Charge and aromatic contact between a minibinder and a DinB-like protein

An acidic protein surface poses a problem of desolvation. Its carboxylates are well served by water, and a partner that covers them must make up for the water it displaces. The site considered here, on a bacterial DinB-like domain-containing protein, spreads such groups along a helix and a neighbouring loop, with two aromatic rings among them. The binder is a helical miniprotein of 86 residues. Every structure and every effect on binding described here comes from computation, not experiment.

Target sequence: MSTSLTLQELTRQIRRDTLSLLDAAEPEWLTYTPPGTSNHILWHAGHILWLLDVLCIQLLNPDGSELPENWDERFGMNGAPPASRKEWPSIDELKDLLHSQLYFVLDLLDDADEEVAEVADSSKGSATIEASIIHALHDEAKHGGEICLLMKLCRNRE

Starting binder: GDPGQEKVKALVKEALEKIKAAAKRGEKDPVAALSPSFIQEIRDAVAAMPPSSESLRKAKKRMLASNGNSDYLAYLLRRLDFLLNN

Predicted complex (target, then binder):
Amino acid sequence: MSTSLTLQELTRQIRRDTLSLLDAAEPEWLTYTPPGTSNHILWHAGHILWLLDVLCIQLLNPDGSELPENWDERFGMNGAPPASRKEWPSIDELKDLLHSQLYFVLDLLDDADEEVAEVADSSKGSATIEASIIHALHDEAKHGGEICLLMKLCRNRE
Amino acid sequence: GDPGQEKVKALVKEALEKIKAAAKRGEKDPVAALSPSFIQEIRDAVAAMPPSSESLRKAKKRMLASNGNSDYLAYLLRRLDFLLNN
């Protein structure tokens, strides 16, 4: 019954935490990869967008992905390593996408609840979709932890 | 295409350009560049537009029910722009 409301609240909390971290990041930290790391803050932000798009939006949205073209190539599992790239979206563009994606996912979850209320037996597919959304949110929280660590390393470097 | 949808498409494009320009000027709340009367003009056009898909029907419903949250309004404008151009 309220699994969608729980997922909505979890989505709000995790995404707002991600955005709070990005708000606190200094511009000079955004593309720096400290020793022992392979990815930087902008990469993690773009990858977070890719995760929820593939694991939630593309499953629920009849129109498919809402991300800019080639996002999978740029920020997906098999994208080019950050060290080999020089062009990145601005932090403002990434924050705008992260904000819009939050509202879109909340609308999609709300729409799915309306469909369940209108259809007698839609629960069979919802458990698989719910697990996928939880996976995306769980991974976003892990990437938020990576961003937090990157910021600490950047703040303390000499 | 549909005159009602074309009117919404034009107004939404204008709204998004105003928001983009305000953001470029460094304004803290770029959506505030949209006057209340312009927002009402958009809402009136959306109310008059026939939805050609379920996705557009849902977006129309949410635009008409929205209560003026700046971030949510910006999201809805982008959603309508996407749906009306694809």
């Amino acid at each position: 019954m309220s699994t969608s409301l729980t997922l909505q609240e979890l989505t709000r909390q995790i995404r707002r935490d991600t955005l709070s971290l990005l708000d606190a990041a200094e511009p000079e930290w955004l593309t720096y990869t400290p020793p022992g790391t392979s990815n930087h803050i902008l990469w993690h932000a773009g990858h977070i967008l890719w995760l929820l798009d593939v694991l939630c939006i593309q499953l629920l949205n009849p129109d498919g992905s809402e991300l800019p073209e080639n996002w999978d190539e740029r920020f997906g599992m098999n994208g080019a390593p950050p060290a080999s790239r020089k062009e990145w979206p601005s932090i403002d563009e990434l924050k705008d996408l992260l904000h819009s994606q939050l509202y879109f996912v909340l609308d999609l979850l709300d729409d799915a609840d309306e469909e369940v209320a209108e259809v007698a037996d839609s629960s069979k597919g919802s458990a698989t979709i719910e697990a996928s959304i939880i996976h995306a949110l769980h991974d976003e929280a892990k990437h938020g932890g990576e961003i937090c660590l990157l910021m600490k390393l950047c703040r303390n470097r000499e | 295409g549909d005159p009602g949808q074309e009117k919404v498409k034009a107004l939404v494009k204008e709204a998004l350009e105003k928001i983009k320009a305000a953001a470029k000027r460094g304004e803290k709340d770029p959506v505030a560049a949209l006057s209340p009367s312009f927002i009402q003009e958009i809402r009136d056009a959306v109310a008059a537009m026939p939805p050609s898909s379920e996705s557009l029907r849902k977006a129309k419903k949410r635009m008409l029910a929205s209560n003026g949250n700046s971030d949510y309004l910006a999201y809805l404008l982008r959603r309508l722009d996407f749906l009306l151009n694809n």

At the outset, helix 4 of the binder lies against target Tyr103 and Phe104 and reaches the loop bearing Asp63 and Glu66, while helix 3 faces target Asp107, Asp111, Glu114 and Glu115. Each mutant is made from, and compared with, the best design so far, called the template.

(1) Binder Tyr72 to Phe is expected to weaken binding greatly. In the template, this helix 4 tyrosine rests against target Tyr103 and hydrogen bonds to target Asp107. Phenylalanine keeps the ring but lacks the hydroxyl, and the mutant cannot be placed reliably on the target, which suggests that the polar link to Asp107 matters. The starting design remains the template.

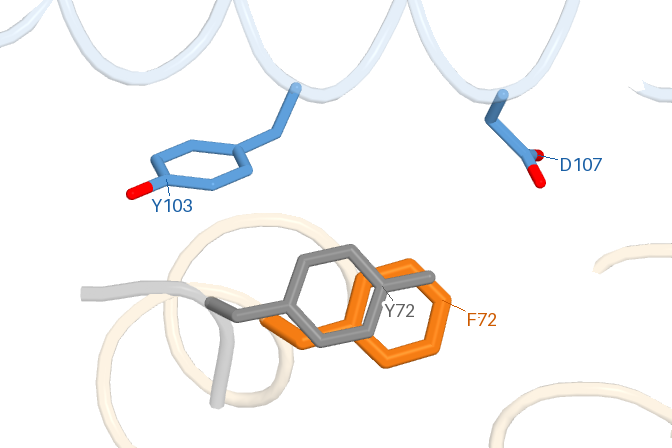
Binder Tyr72 to Phe beside target Tyr103 and Asp107, with the old side chain in gray, the new one in orange and target residues in blue. Throughout, dashed lines are the polar contacts of just the one model drawn; a bond that most other predictions lack is treated as absent in the text.

(2) With binder Arg62 changed to Ser, predicted affinity sinks far below that of the template. From helix 3, the arginine lies against target Asp107 and forms salt bridges with both Asp107 and Asp111. A short, neutral serine presumably cannot span the two carboxylates, and no dependable complex emerges. Arg62 is kept.

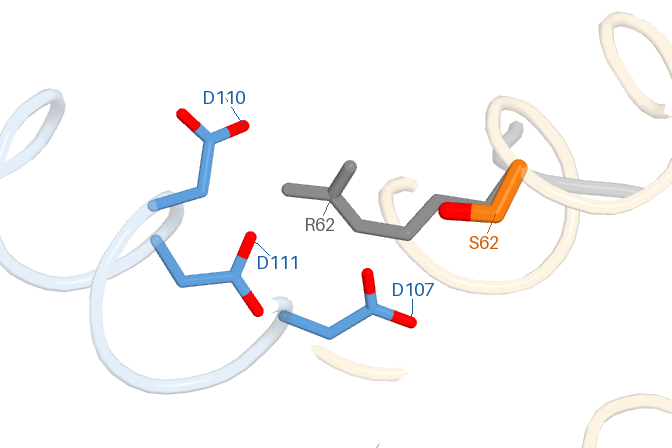
Binder Arg62 to Ser, with target Asp107, Asp110 and Asp111.

(3) According to the prediction, the binder with Tyr72 changed to Asn binds worse than the template. Asparagine can donate hydrogen bonds, but it has no ring to lay against target Tyr103 and may be too short to reach target Asp107. Its binding geometry is uncertain, so the contacts cannot explain why it costs less than phenylalanine. The change is dropped.

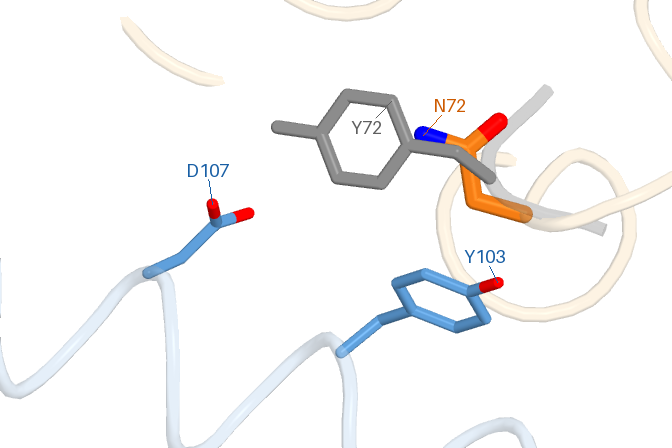
Binder Tyr72 to Asn, with target Tyr103 and Asp107.

(4) Binder Asn69 to Asp is expected to leave binding about unchanged. This loop residue only grazes target Tyr103, whether as amide or as carboxylate. The added negative charge seems to lie too far to the edge of the interface to matter, and the template keeps Asn69.

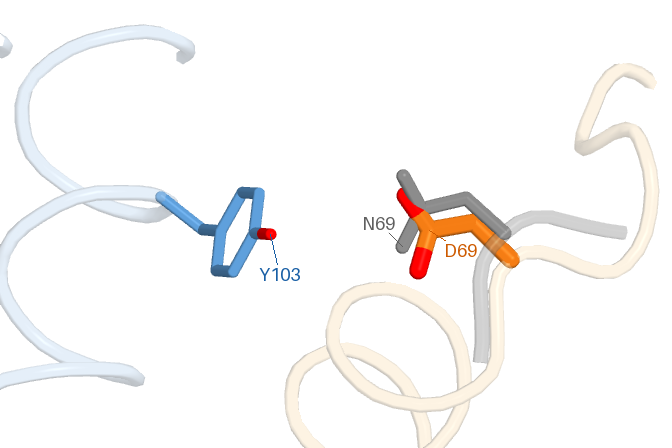
Binder Asn69 to Asp, with target Tyr103.

(5) When binder Asp71 to Tyr is combined with Tyr75 to Arg, computed affinity falls far below the template's. Both positions are on helix 4, where Asp71 touches target Tyr103, and Tyr75 lies across target Tyr103, Phe104 and Asp107, hydrogen bonding to the last. The mutant has no well-defined placement. Losing the broad contact of Tyr75 is a plausible cause, but the two changes cannot be separated, and neither is kept.

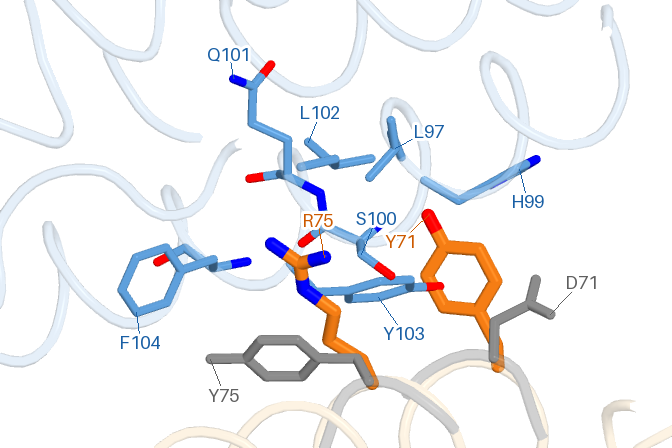
Binder Asp71 to Tyr and Tyr75 to Arg, laid onto the template's pose, near target His99, Ser100, Tyr103 and Phe104.

(6) The binder with Ala74 changed to Arg is predicted to bind better than the template. Alanine at this helix 4 position makes no lasting contact, whereas arginine reaches target Asp96 and forms a salt bridge. The gain probably comes from adding a charge pair at a position that had no contact to lose. This mutant becomes the template.

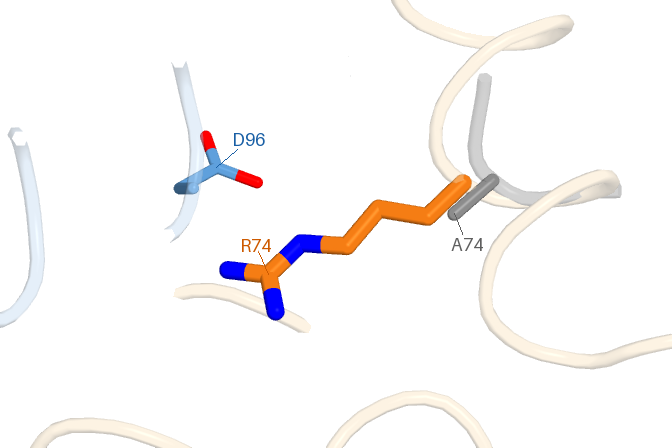
Binder Ala74 to Arg, with target Asp96.

(7) Binder Pro3 to Ser is expected to make little difference to binding. The position lies at the start of helix 1, and neither residue has a persistent contact with the target, which fits the neutral result. Pro3 stays.

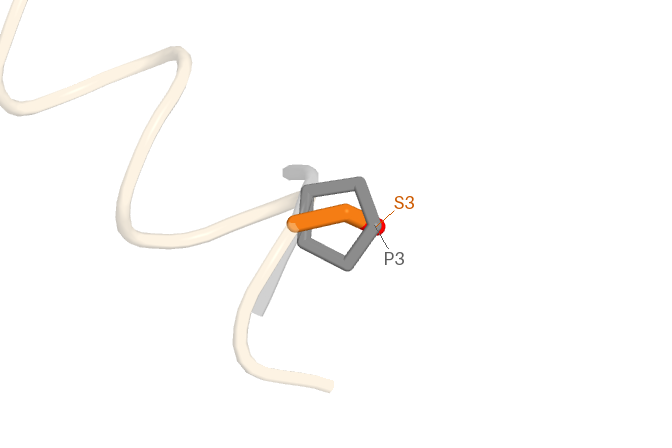
Binder Pro3 to Ser, with no target residue close enough to be drawn.

(8) With binder Arg62 changed to Asn and Arg79 to Tyr, modelled affinity drops far below that of the template. Arg62 pairs with target Asp107 and Asp111 and also hydrogen bonds to the Asp107 backbone. Arg79, on helix 4, pairs with target Asp63 and Glu66 and leans on Phe104. Both replacements are neutral, and no convincing complex is found, probably because salt bridges are lost at two separate parts of the site. The share of each change is unknown, and both are discarded.

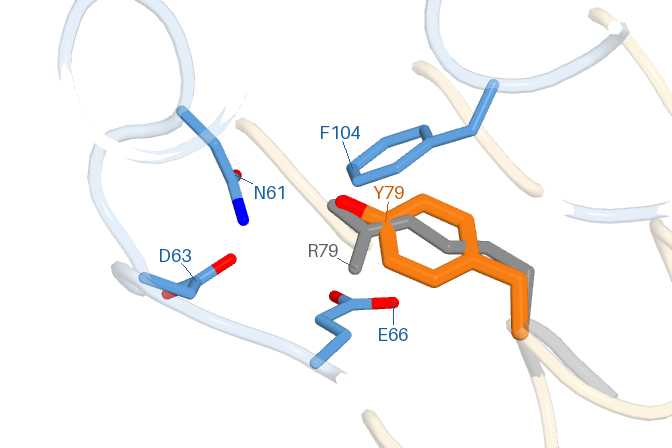
Binder Arg79 to Tyr, laid onto the template's pose, with target Asn61, Asp63, Glu66 and Phe104.

(9) The binder carrying Leu16 to Arg and Tyr72 to Arg binds better than the template, according to the prediction. On helix 1, where leucine has no stable contact, Arg16 forms a salt bridge with target Asp96. Arg72 still lies against target Tyr103 and replaces the tyrosine's hydrogen bond to Asp107 with a salt bridge. Nearby, binder Asp71 gains hydrogen bonds to target His99 and Tyr103, while binder Arg78 loses one to target Ser100. Position 72 thus appears to accept a long donor that reaches Asp107, although neither change can be credited alone. Both enter the template.

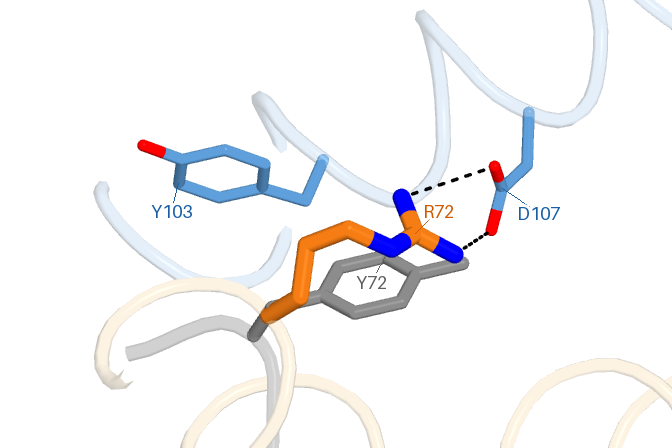
Binder Tyr72 to Arg, with target Tyr103 and Asp107.

(10) Binder Asp81 to Gln is expected to strengthen binding. Neither residue at this helix 4 position holds a steady contact with the target, and binder Arg72 actually loses its packing against target Tyr103, so the contacts do not explain the gain. Removing a negative charge may ease long-range repulsion from the acidic surface. Gln81 is carried forward.

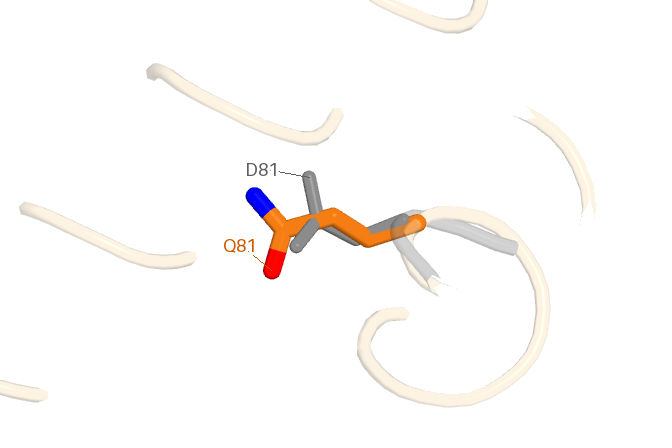
Binder Asp81 to Gln, with no target residue near enough to be shown.

(11) For binder Tyr75 to Phe together with Arg79 to Lys, predicted affinity sinks far below the template's. Tyr75 covers target Ser100, Tyr103 and Phe104, and phenylalanine lacks the hydroxyl that ties it to Asp107. Lysine keeps the charge of Arg79 but lacks the flat, branched guanidinium group that can engage target Asp63 and Glu66 together. Either loss could explain why this seemingly conservative mutant has no reliable bound arrangement. The template is unchanged.

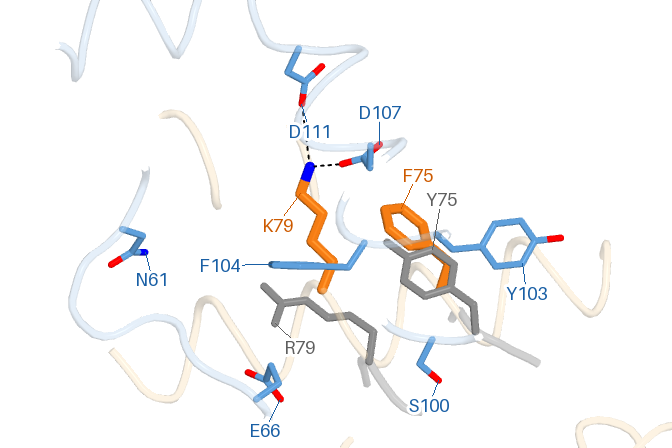
Binder Tyr75 to Phe and Arg79 to Lys, with target residues including Glu66, Tyr103, Phe104 and Asp107.

(12) The binder with Arg78 changed to Lys and Leu83 to Phe is predicted to bind far worse than the template. On helix 4, Arg78 forms a salt bridge with target Asp96, and Leu83 just brushes target Asp63. The shorter lysine may pair less well, or the phenyl ring may crowd the target loop. With no trustworthy model of the complex, the cause stays open, and neither change is adopted.

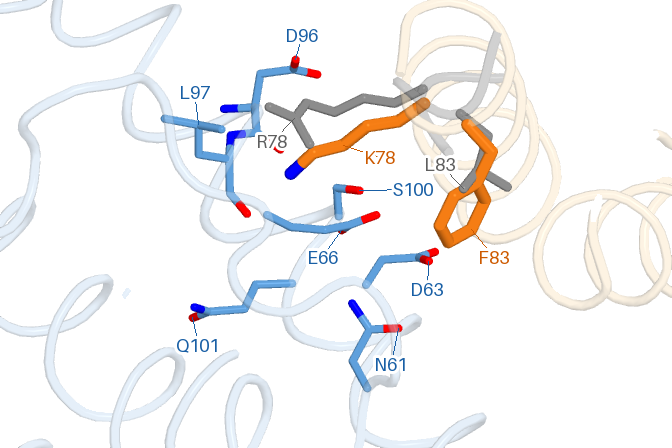
Binder Arg78 to Lys and Leu83 to Phe, laid onto the template's pose, near target Asp63, Glu66, Asp96 and Ser100.

(13) Binder Arg79 to Thr is expected to weaken binding sharply. Threonine is small and uncharged, and seems unable to replace either the salt bridges to target Asp63 and Glu66 or the packing against Phe104. The binder's position becomes uncertain. Because this change is made alone, it points directly to the importance of Arg79, which is retained.

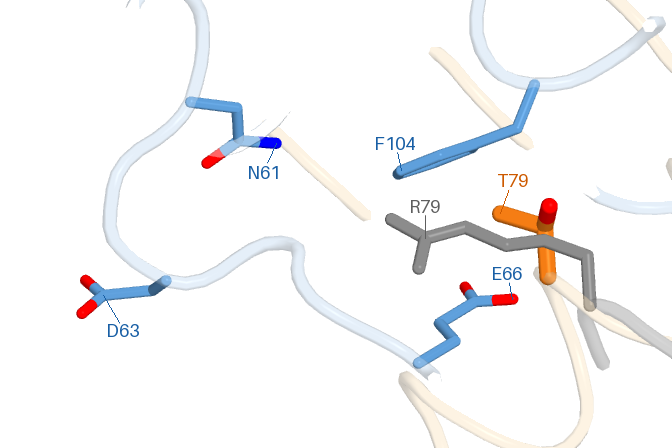
Binder Arg79 to Thr, with target Asn61, Asp63, Glu66 and Phe104.

(14) With binder Arg16 changed to Gln and Phe82 to Glu, computed affinity falls far below that of the template. Glutamine gives up the charge that pairs with target Asp96. On helix 4, glutamate puts a carboxylate where the phenyl ring rests against target Glu66. Lost attraction and new repulsion may both contribute, but the mutant yields no clear complex in which to judge them. Both changes are set aside.

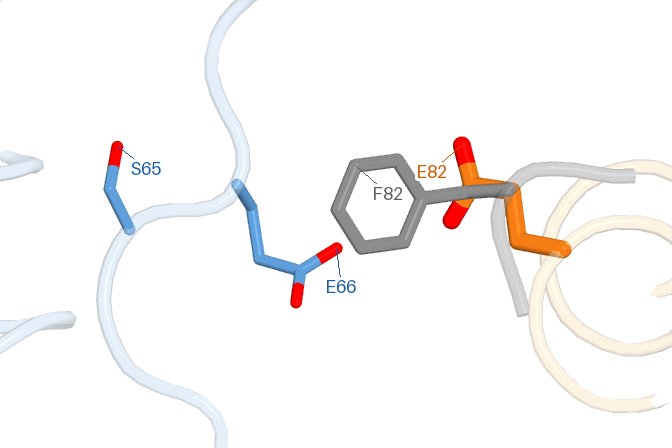
Binder Phe82 to Glu, with target Ser65 and Glu66.

(15) According to the prediction, the binder with Arg62 changed to Ile binds far worse than the template. Isoleucine offers hydrocarbon bulk but cannot pair with target Asp107 or Asp111, and the mutant finds no settled orientation. Taken with the serine and asparagine mutants, this suggests that the position needs both reach and positive charge. Arg62 stays.

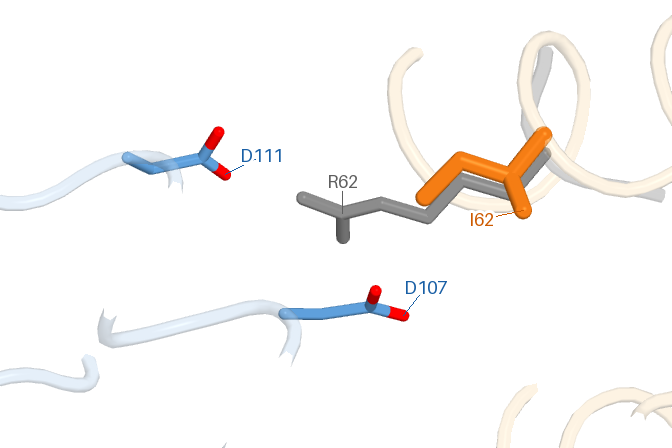
Binder Arg62 to Ile, laid onto the template's pose, with target Asp107 and Asp111.

(16) Binder Asp71 to Glu is expected to weaken binding. Aspartate hydrogen bonds to both target His99 and Tyr103. Glutamate keeps the bond and the packing with Tyr103 but loses the bond to His99. Since the charge is the same, the extra methylene probably moves the carboxylate out of position to serve both partners. The template keeps Asp71.

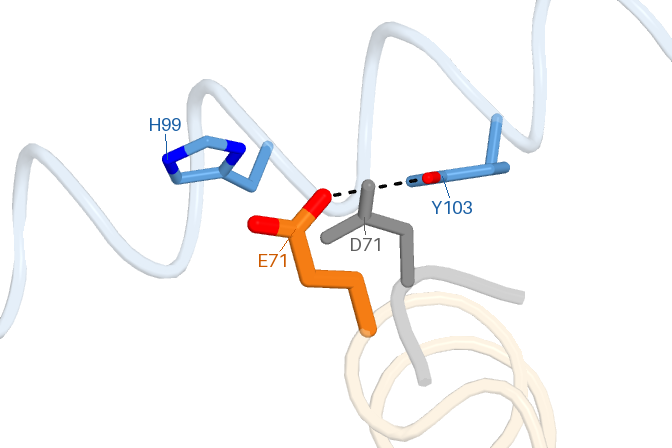
Binder Asp71 to Glu, with target His99 and Tyr103.

(17) On changing binder Arg72 to Asn, predicted affinity drops far below the template's. The salt bridge to target Asp107 disappears, and the binder is modelled in a different orientation, with Asn72 only skimming target Pro62 and Asp63. As in mutant 3, a short amide seems unable to hold this part of helix 4 to Asp107. Arg72 is retained.

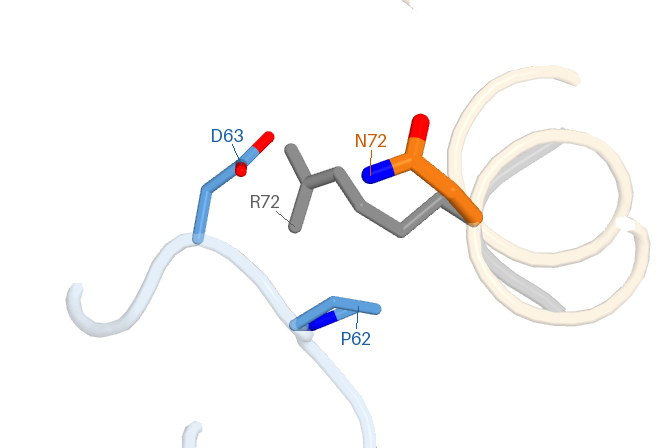
Binder Arg72 to Asn, with the template laid onto the mutant's pose, near target Pro62 and Asp63.

(18) The binder with Phe82 changed to Arg is predicted to bind worse than the template. Locally the arginine looks suitable, since it keeps the packing against target Glu66, adds a salt bridge to it and hydrogen bonds to the backbone of target Ser65. Binder Lys58, Arg72 and Arg79 also gain contacts. However, binder Arg16 loses its salt bridge to target Asp96, and binder Asp71 loses its hydrogen bonds to target His99 and Tyr103. The gains at the loop apparently fail to repay these losses, and Phe82 stays.

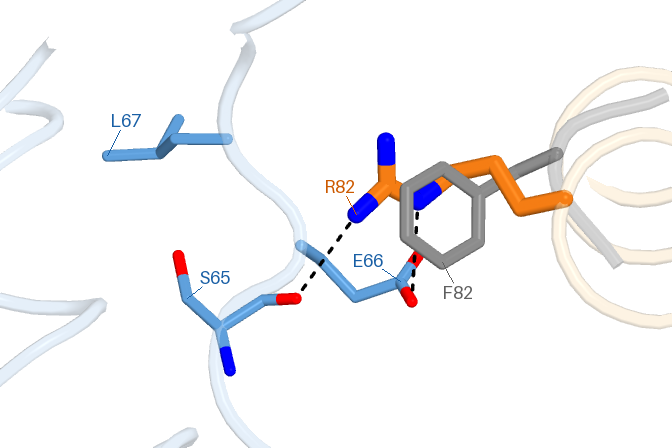
Binder Phe82 to Arg, with target Ser65, Glu66 and Leu67.

The best design overall is mutant 10, which carries Leu16 to Arg, Tyr72 to Arg, Ala74 to Arg and Asp81 to Gln. It is predicted to bind far better than the starting design, and its interface is modelled with confidence.

Final binder: GDPGQEKVKALVKEAREKIKAAAKRGEKDPVAALSPSFIQEIRDAVAAMPPSSESLRKAKKRMLASNGNSDRLRYLLRRLQFLLNN

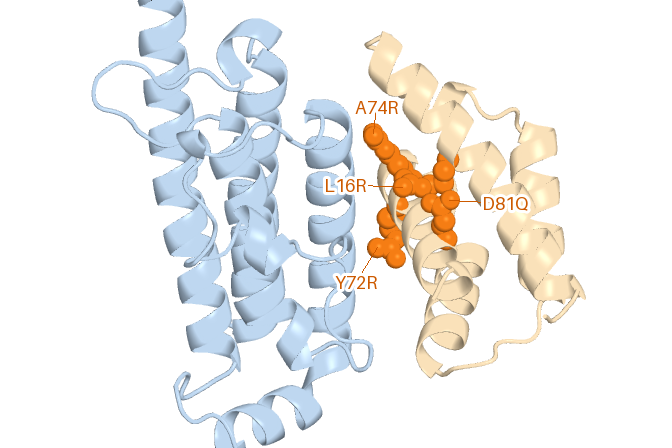
The whole final complex, with the target in pale blue, the binder in pale orange and the side chains that differ from the start as orange spheres.

Against this target, the predictions favor long, positively charged side chains aimed at three acidic patches. Binder Arg62 bridges target Asp107 and Asp111, supported by Arg72 at the first and Lys58 at the second. Binder Arg79 engages Asp63 and Glu66 in the target loop, and binder Arg16, Arg74 and Arg78 gather around target Asp96. Between these patches, the favored arrangement has binder Tyr75 lying across target Tyr103 and Phe104 with its hydroxyl on Asp107, and the short binder Asp71 linking target His99 and Tyr103. Phenylalanine is preferred at binder position 82, and neutral glutamine over aspartate at 81.

The predictions disfavor short or neutral replacements at binder positions 62 and 79, a residue at 72 that cannot reach and bond to target Asp107, and a longer acid at 71. Lysine is a doubtful substitute for binder Arg78 or Arg79, although each such change is tested only alongside another. Added positive charge is favored where it finds a partner while leaving the main existing salt bridges and hydrogen bonds in place.